# Minibinder designs against a Xanthomonas sacchari phosphopantetheine-binding protein

The target is a phosphopantetheine-binding protein from Xanthomonas sacchari.

Target sequence: PANAVEQALLEIWTALLKREDLAVSDNFFQKGGHSLLATRLASQIRRRFEVDFTLKSLFELPSIEEQACMIAITKEPGKQLATEQENTMEEFDV

Starting binder: SMLLDKLERLAAQFDGMNVKERKTLLEEIQKNYFQPLMDVVDNGSKADKKRAKKIVMKLFAVALGIHEAEEAAN

Backbone model:
Amino acid sequence: PANAVEQALLEIWTALLKREDLAVSDNFFQKGGHSLLATRLASQIRRRFEVDFTLKSLFELPSIEEQACMIAITKEPGKQLATEQENTMEEFDV
Amino acid sequence: SMLLDKLERLAAQFDGMNVKERKTLLEEIQKNYFQPLMDVVDNGSKADKKRAKKIVMKLFAVALGIHEAEEAAN
């Protein structure tokens, strides 16, 4: 992990998935994550970092790297990470 | 797709279930269908990816309700 947020996320993921072979680029849902574990992960992220982190965010940002980036940006006043329009759960017009 | 048809039918059943029943069905779906569902999300046709993502978000909503109920019980 490149920073403290990534290290903390790695600890949370390791405890939830019960795996010690995790990389910060791994996809949560490809490493044993599923819907119930996703709710626990989001809850722990909200508690640990005091940020608003949703299941939609988790689906859109399935790696530690991506989650850490969003968490860091959310904690910096005046910055917001834009949600990807074409790859999110927003309504499709076509 | 027979997989997505089945999952959409199963997902529709949650609305009539209590929390214990929802958890039982969700765990069955996670055990038997979640990995094939995620394979469709990653590798399916554009139409199948859209259907699969909607199913995933329904499963997330159900899981959130179960999580909240379990927290209230503890």

All structures and binding changes described here are computed predictions, not measurements.

## F34A + V56F

In the starting binder, F34 on helix 2 rests against target F29 and H34, and V56 on helix 3 meets target F59. Relative to the start, predicted binding deteriorates sharply with F34A + V56F. No reliable complex emerges. Losing one ring may leave a gap, and adding the other may cause crowding, but the effects cannot be separated. The start remains the running best.

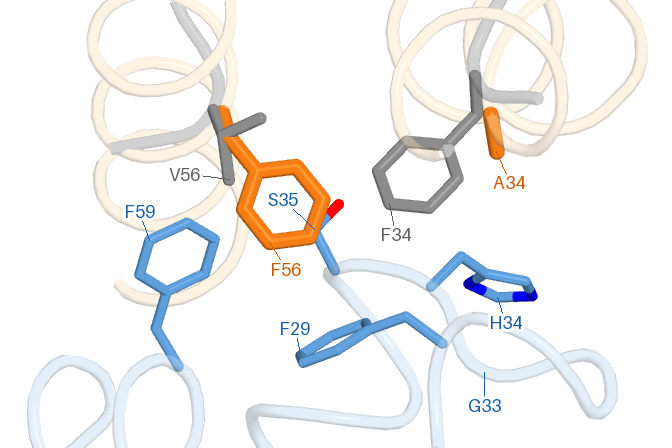
F34A + V56F near target F29, H34 and F59, with old side chains gray, new ones orange and target residues blue. Throughout, dashed lines are the polar contacts of just the one model drawn; the text counts only contacts that most of the models share.

## I66V

Binder I66, on helix 3, touches target L36. Modelled with the target, the I66V variant seems about as good a binder as the running best. Valine still reaches L36, which suggests that the extra carbon of isoleucine adds little. The replacement is not kept.

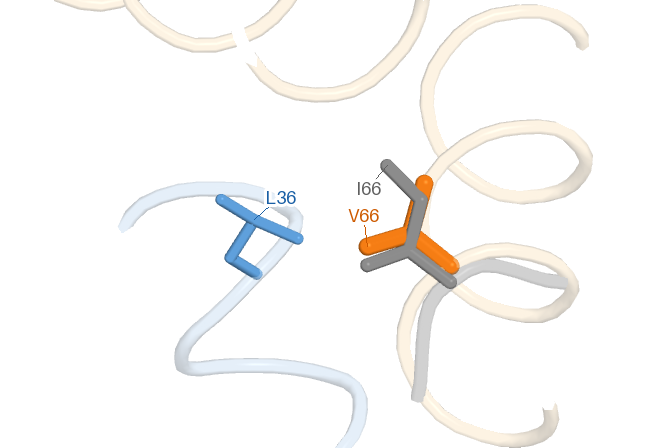
I66V beside target L36.

## M57K

Binder M57, on helix 3, lies against target K56, F59 and M89. M57K seems to diminish predicted affinity and is dropped. The model cannot place this variant with confidence. A likely reason is that lysine puts a positive charge beside nonpolar side chains and the target's own K56.

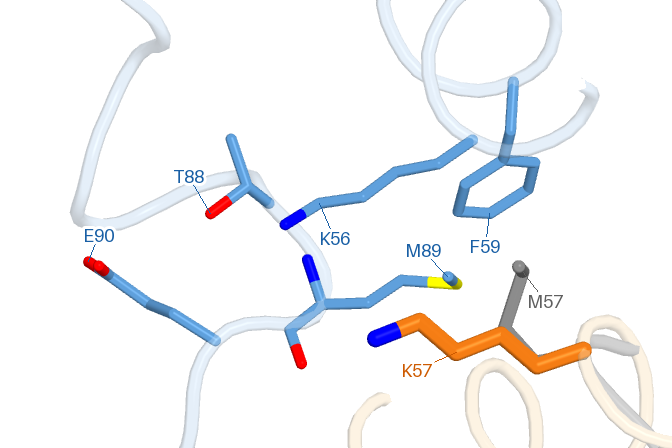
M57K near target K56, F59 and M89, with the variant laid onto the earlier design's pose.

## E27P + E71A

Binder E27, on helix 2, only grazes target L36, and E71, on helix 3, has no consistent target contact. Taken together, E27P + E71A appear to disfavor binding strongly in the model. The binding position becomes uncertain, and neither replacement is kept. Proline lacks the backbone NH that a helix needs and may distort helix 2, though E71A could also contribute.

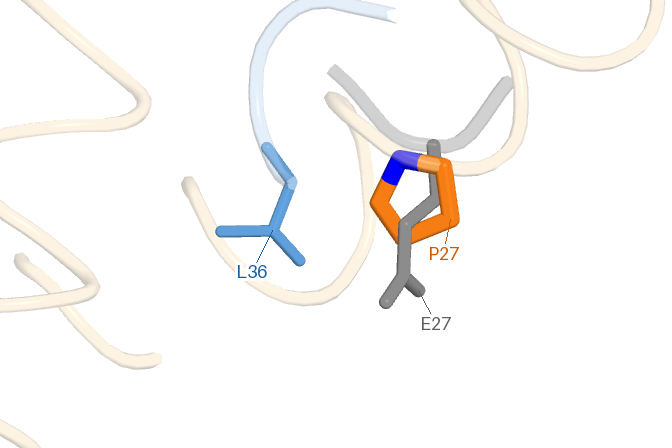
E27P beside target L36.

## L26I + D42Y

Both positions are on binder helix 2, where L26 contacts target L36 and D42 brushes target Q30. Relative to the running best, predicted binding improves greatly with L26I + D42Y. I26 keeps the L36 contact, while Y42 forms a hydrogen bond to N27 in a target loop. The longer reach of tyrosine is a plausible explanation, but neither replacement is tested alone. Both carry forward in the new running best.

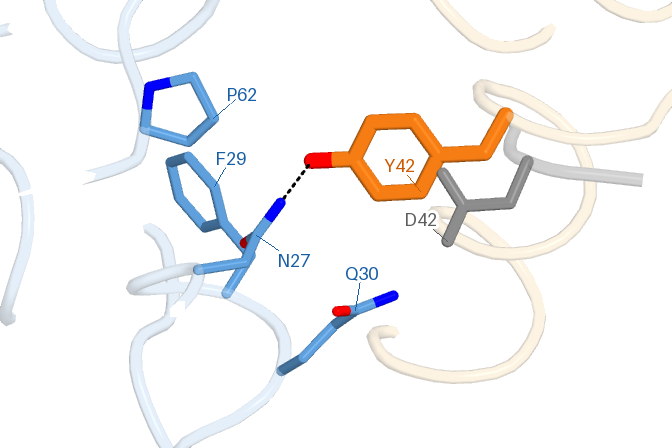
D42Y among target N27, F29, Q30 and P62.

## H67L

Binder H67, on helix 3, sits against target T39. The H67L variant is modelled as a much weaker binder and is set aside. Leucine still touches T39. Elsewhere, binder F60 gains target A38 and binder I66 loses target L36. A polar ring may suit the threonine's surroundings better, but these small shifts do not explain the size of the loss.

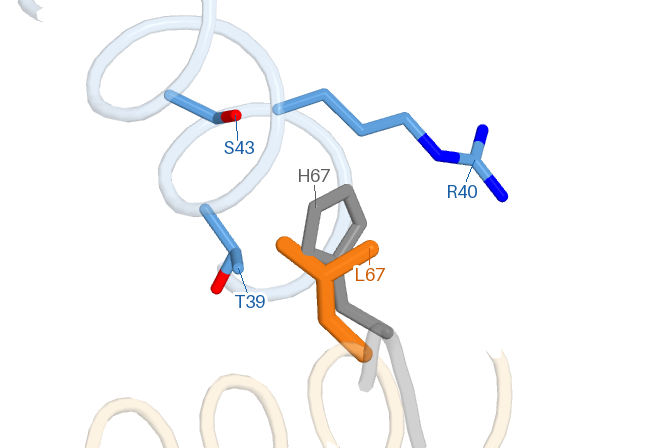
H67L near target T39, R40 and S43.

## F60G

Binder F60, on helix 3, nestles among target F29, S35, L55 and F59. F60G seems to leave predicted affinity roughly intact. However, the binder adopts a different pose, with G60 only skimming target C69, A72 and I73. The result therefore describes another arrangement and does not show that the original interface can spare the ring. The running best keeps F60.

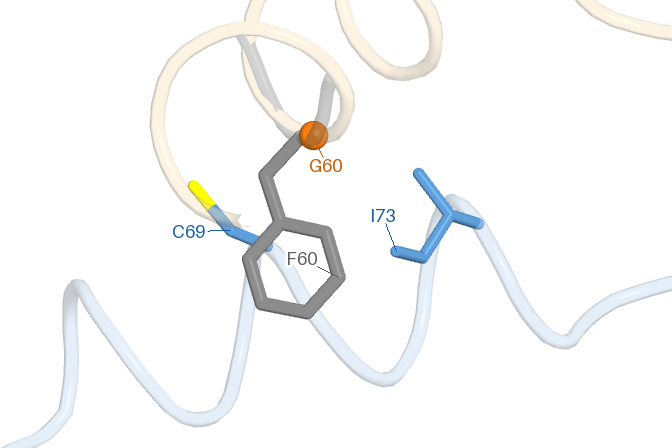
F60G near target C69 and I73, with the old binder laid onto the new pose.

## M38K

In the running best, M38 on binder helix 2 contacts target F29 and F59. Taken on its own, M38K appears to disfavor binding heavily in the model and is discarded. No dependable pose is found. Methionine offers a flexible, nonpolar surface to the two rings, whereas lysine would probably have to bury a charge there.

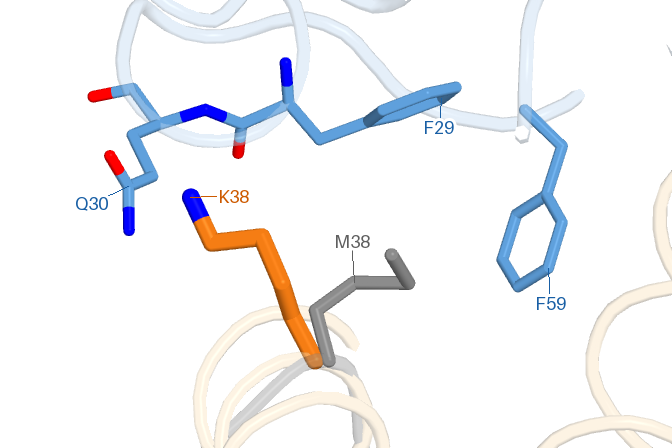
M38K near target F29, Q30 and F59, with the variant laid onto the earlier design's pose.

## I26L + F34K

Binder I26 touches target L36, and binder F34 lies against target F29 and H34. With I26L + F34K, predicted binding falls far below the running best, and the pair is dropped. The model settles on no convincing complex. Leucine at 26 is compatible with the starting pose, so suspicion falls on exchanging the F34 ring for a charge, although this design does not isolate it.

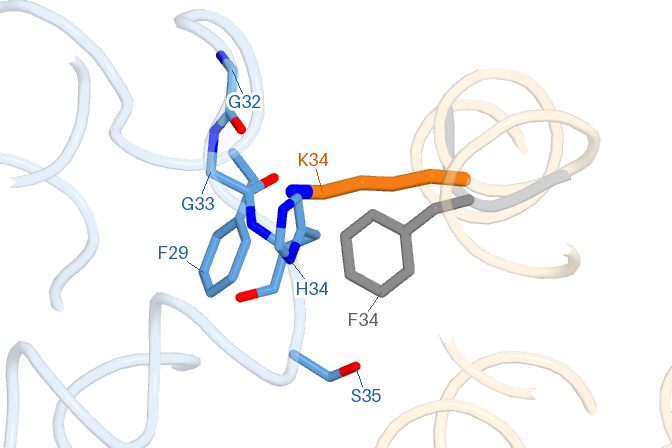
F34K near target F29, H34 and S35, with the variant laid onto the earlier design's pose.

## E70R

Binder E70, on helix 3, makes no lasting contact with the target. In the modelled complex, the E70R variant is seemingly a weaker binder, and it is not kept. Arginine finds no steady partner either, so direct contacts do not explain the result. The charge reversal might be unfavorable near target R40.

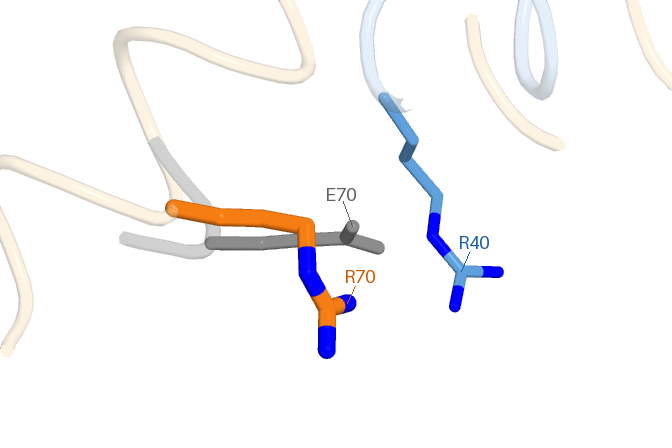
E70R with target R40.

## F60Y

The ring of binder F60 is surrounded by target F29, S35, L55 and F59. F60Y seems to diminish predicted affinity severely. The variant has no trustworthy pose, although tyrosine adds only a hydroxyl. This mostly nonpolar pocket may lack the room or the hydrogen-bond partner that the hydroxyl needs. F60 stays.

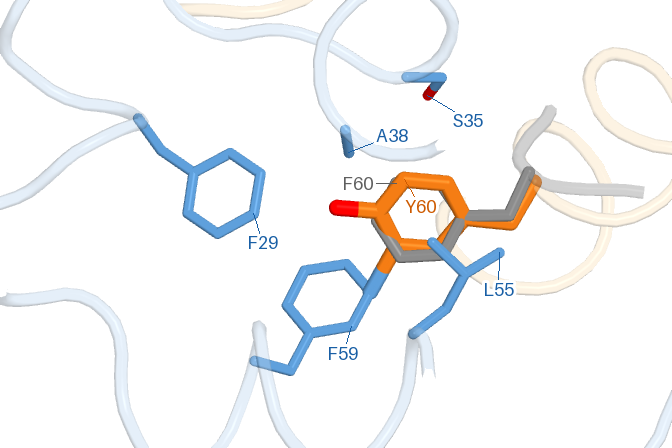
F60Y among target F29, S35, A38, L55 and F59.

## Q30E

Binder Q30, on helix 2, hydrogen-bonds to target H34, S35 and the backbone of L36, and also leans on H34 and L36. Taken on its own, Q30E appears to favor binding in the model. Glutamate retains these contacts and adds a hydrogen bond to the S35 backbone. Target S35 and L36 begin a helix, where exposed backbone NH groups and the positive end of the helix dipole are likely to suit a carboxylate. This design becomes the running best.

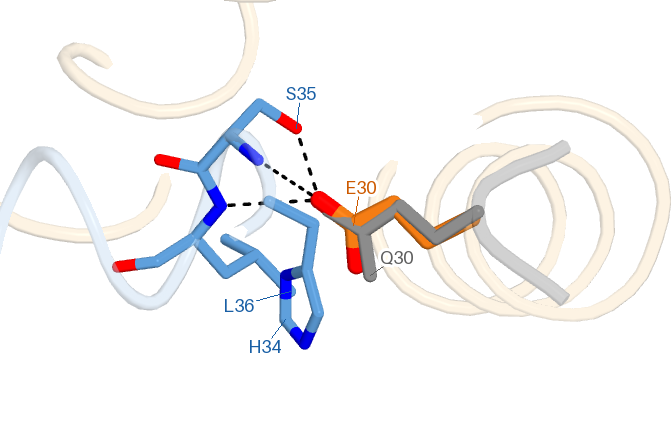
Q30E beside target H34, S35 and L36.

## L59Q + L64G

On binder helix 3, L59 lightly touches target S35, and L64 grazes target T39 and L55. Relative to the running best, predicted binding deteriorates steeply with L59Q + L64G, so neither is kept. Q59 still brushes S35, G64 brushes only T39, and binder M57 gains target K56. Such small contact changes explain little. The leucines may support the binder's own fold, and glycine tends to destabilize helices, but the replacements are not tested separately.

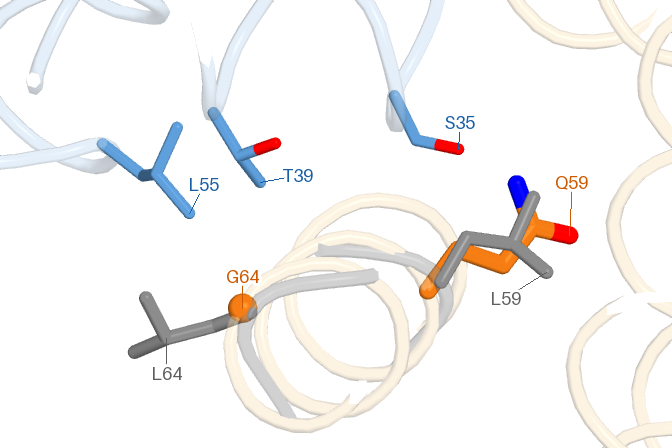
L59Q + L64G near target S35, T39 and L55.

## F34M

Binder F34 meets the rings of target F29 and H34. The F34M variant is modelled as a far weaker binder and is left behind. Methionine reaches both residues, while binder E30 trades its nonpolar contact with target L36 for one with S35. Being hydrophobic is apparently not enough at 34, where a flat, rigid ring probably fits better.

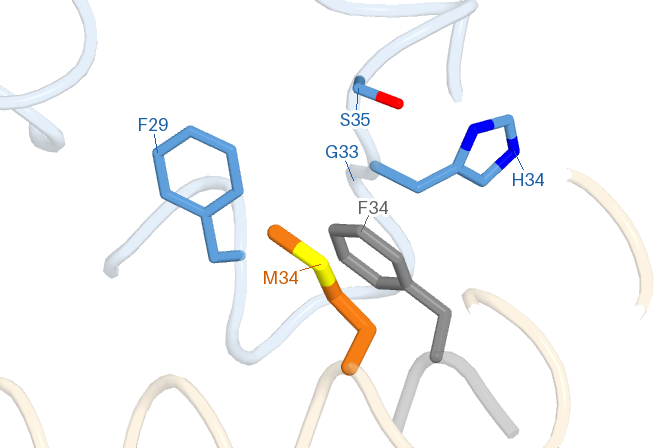
F34M near target F29, G33, H34 and S35.

## F60Q

Binder F60 fills the space between target F29, S35, L55 and F59. F60Q seems to cut predicted affinity sharply and is not adopted. Glutamine keeps L55 and F59 but loses F29 and S35. Binder V41 also loses target F59, binder Y42 loses target Q30, and binder E30 shifts its packing from target L36 to S35. A smaller, polar side chain probably fills the pocket poorly and loosens the surrounding interface.

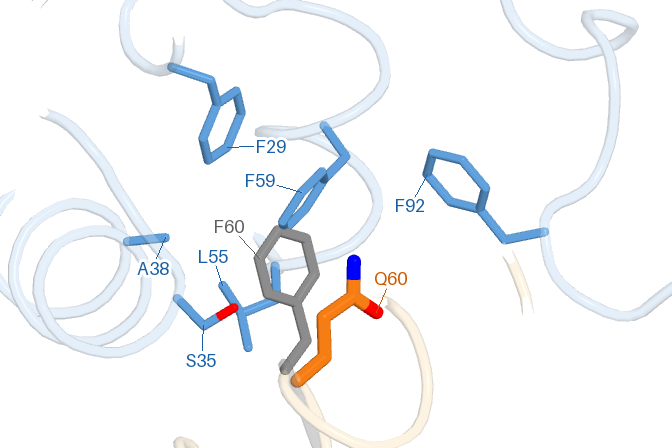
F60Q among target F29, S35, A38, L55 and F59.

## E30D

Binder E30 hydrogen-bonds to target H34, S35 and the backbone of S35 and L36, and rests against H34 and L36. On its own, E30D appears to favor binding in the model. Aspartate preserves the hydrogen bonds and nestles against H34 and S35. Binder F34 gains target S35 and binder F60 gains target A38, while binder I66 loses target L36. The shorter side chain may cap the target helix just as well while letting both rings sit closer. D30 carries forward in the new running best.

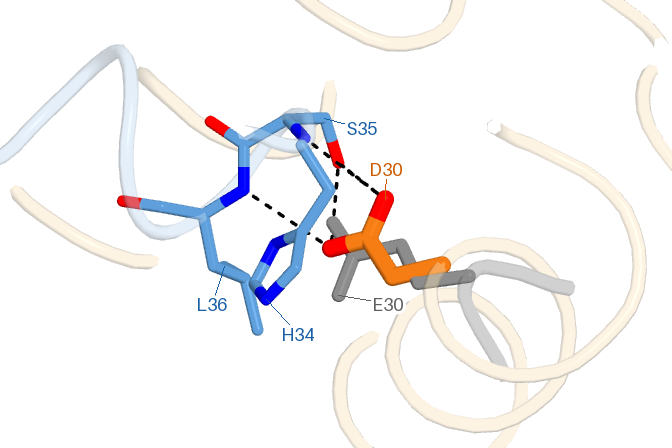
E30D beside target H34, S35 and L36.

## F60I

Binder F60 now contacts target F29, S35, A38, L55 and F59. Relative to the running best, predicted binding deteriorates greatly with F60I. Isoleucine reaches only S35 and L55, losing A38 and both target rings. It is nonpolar, but probably too short and differently shaped to span the pocket. The replacement is dropped.

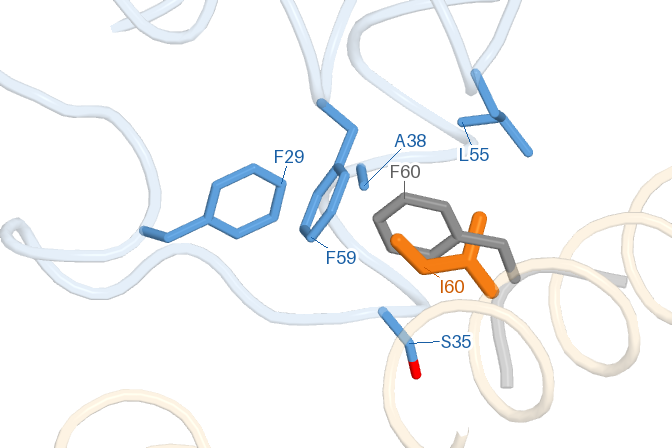
F60I among target F29, S35, A38, L55 and F59.

## F34T

Binder F34 now lies against target F29, H34 and S35. In the modelled complex, the F34T variant is seemingly a much weaker binder, and it is not kept. Threonine touches only H34. Binder M57 also loses target F59, and binder F60 loses target A38, suggesting that the ring at 34 helps seat helix 3 as well.

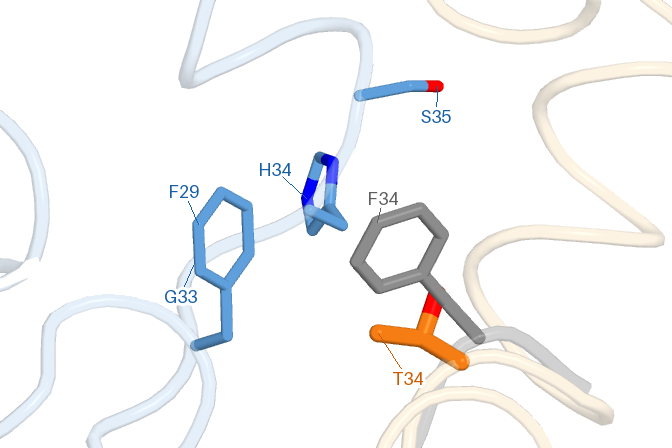
F34T near target F29, G33, H34 and S35.

## What the predictions favor

The best design overall is the E30D variant, which differs from the start by L26I + Q30D + D42Y. Its predicted binding is far better than the start's, and its interface is modelled with confidence.

Final binder: SMLLDKLERLAAQFDGMNVKERKTLIEEIDKNYFQPLMDVVYNGSKADKKRAKKIVMKLFAVALGIHEAEEAAN

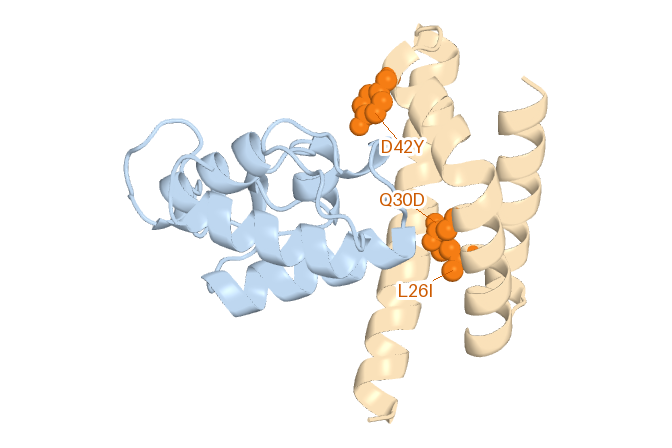
The whole final complex, with the target pale blue, the binder pale orange and the side chains that differ from the start as orange spheres.

The predictions favor a nonpolar center over target F29, L55 and F59, with phenylalanine at binder positions 34 and 60. Even methionine at 34, or tyrosine or isoleucine at 60, fares far worse. Glycine at 60 holds level only in a different pose. Binder M38, V41, V56 and M57 complete this surface around target F59.

Beside that center, the predictions favor a carboxylate at binder 30 facing target H34, S35 and L36, with aspartate ahead of glutamate and glutamate ahead of glutamine. At the edges, they favor Y42 reaching target N27 and I26 against target L36, supported only as a pair, and histidine over leucine at 67, against target T39. Binder 66 tolerates valine.

The changes to avoid are lysine at binder 38 or 57 and arginine at 70. Proline or glycine within the binding helices also calls for caution, although the losses with E27P and L64G each come alongside a second replacement.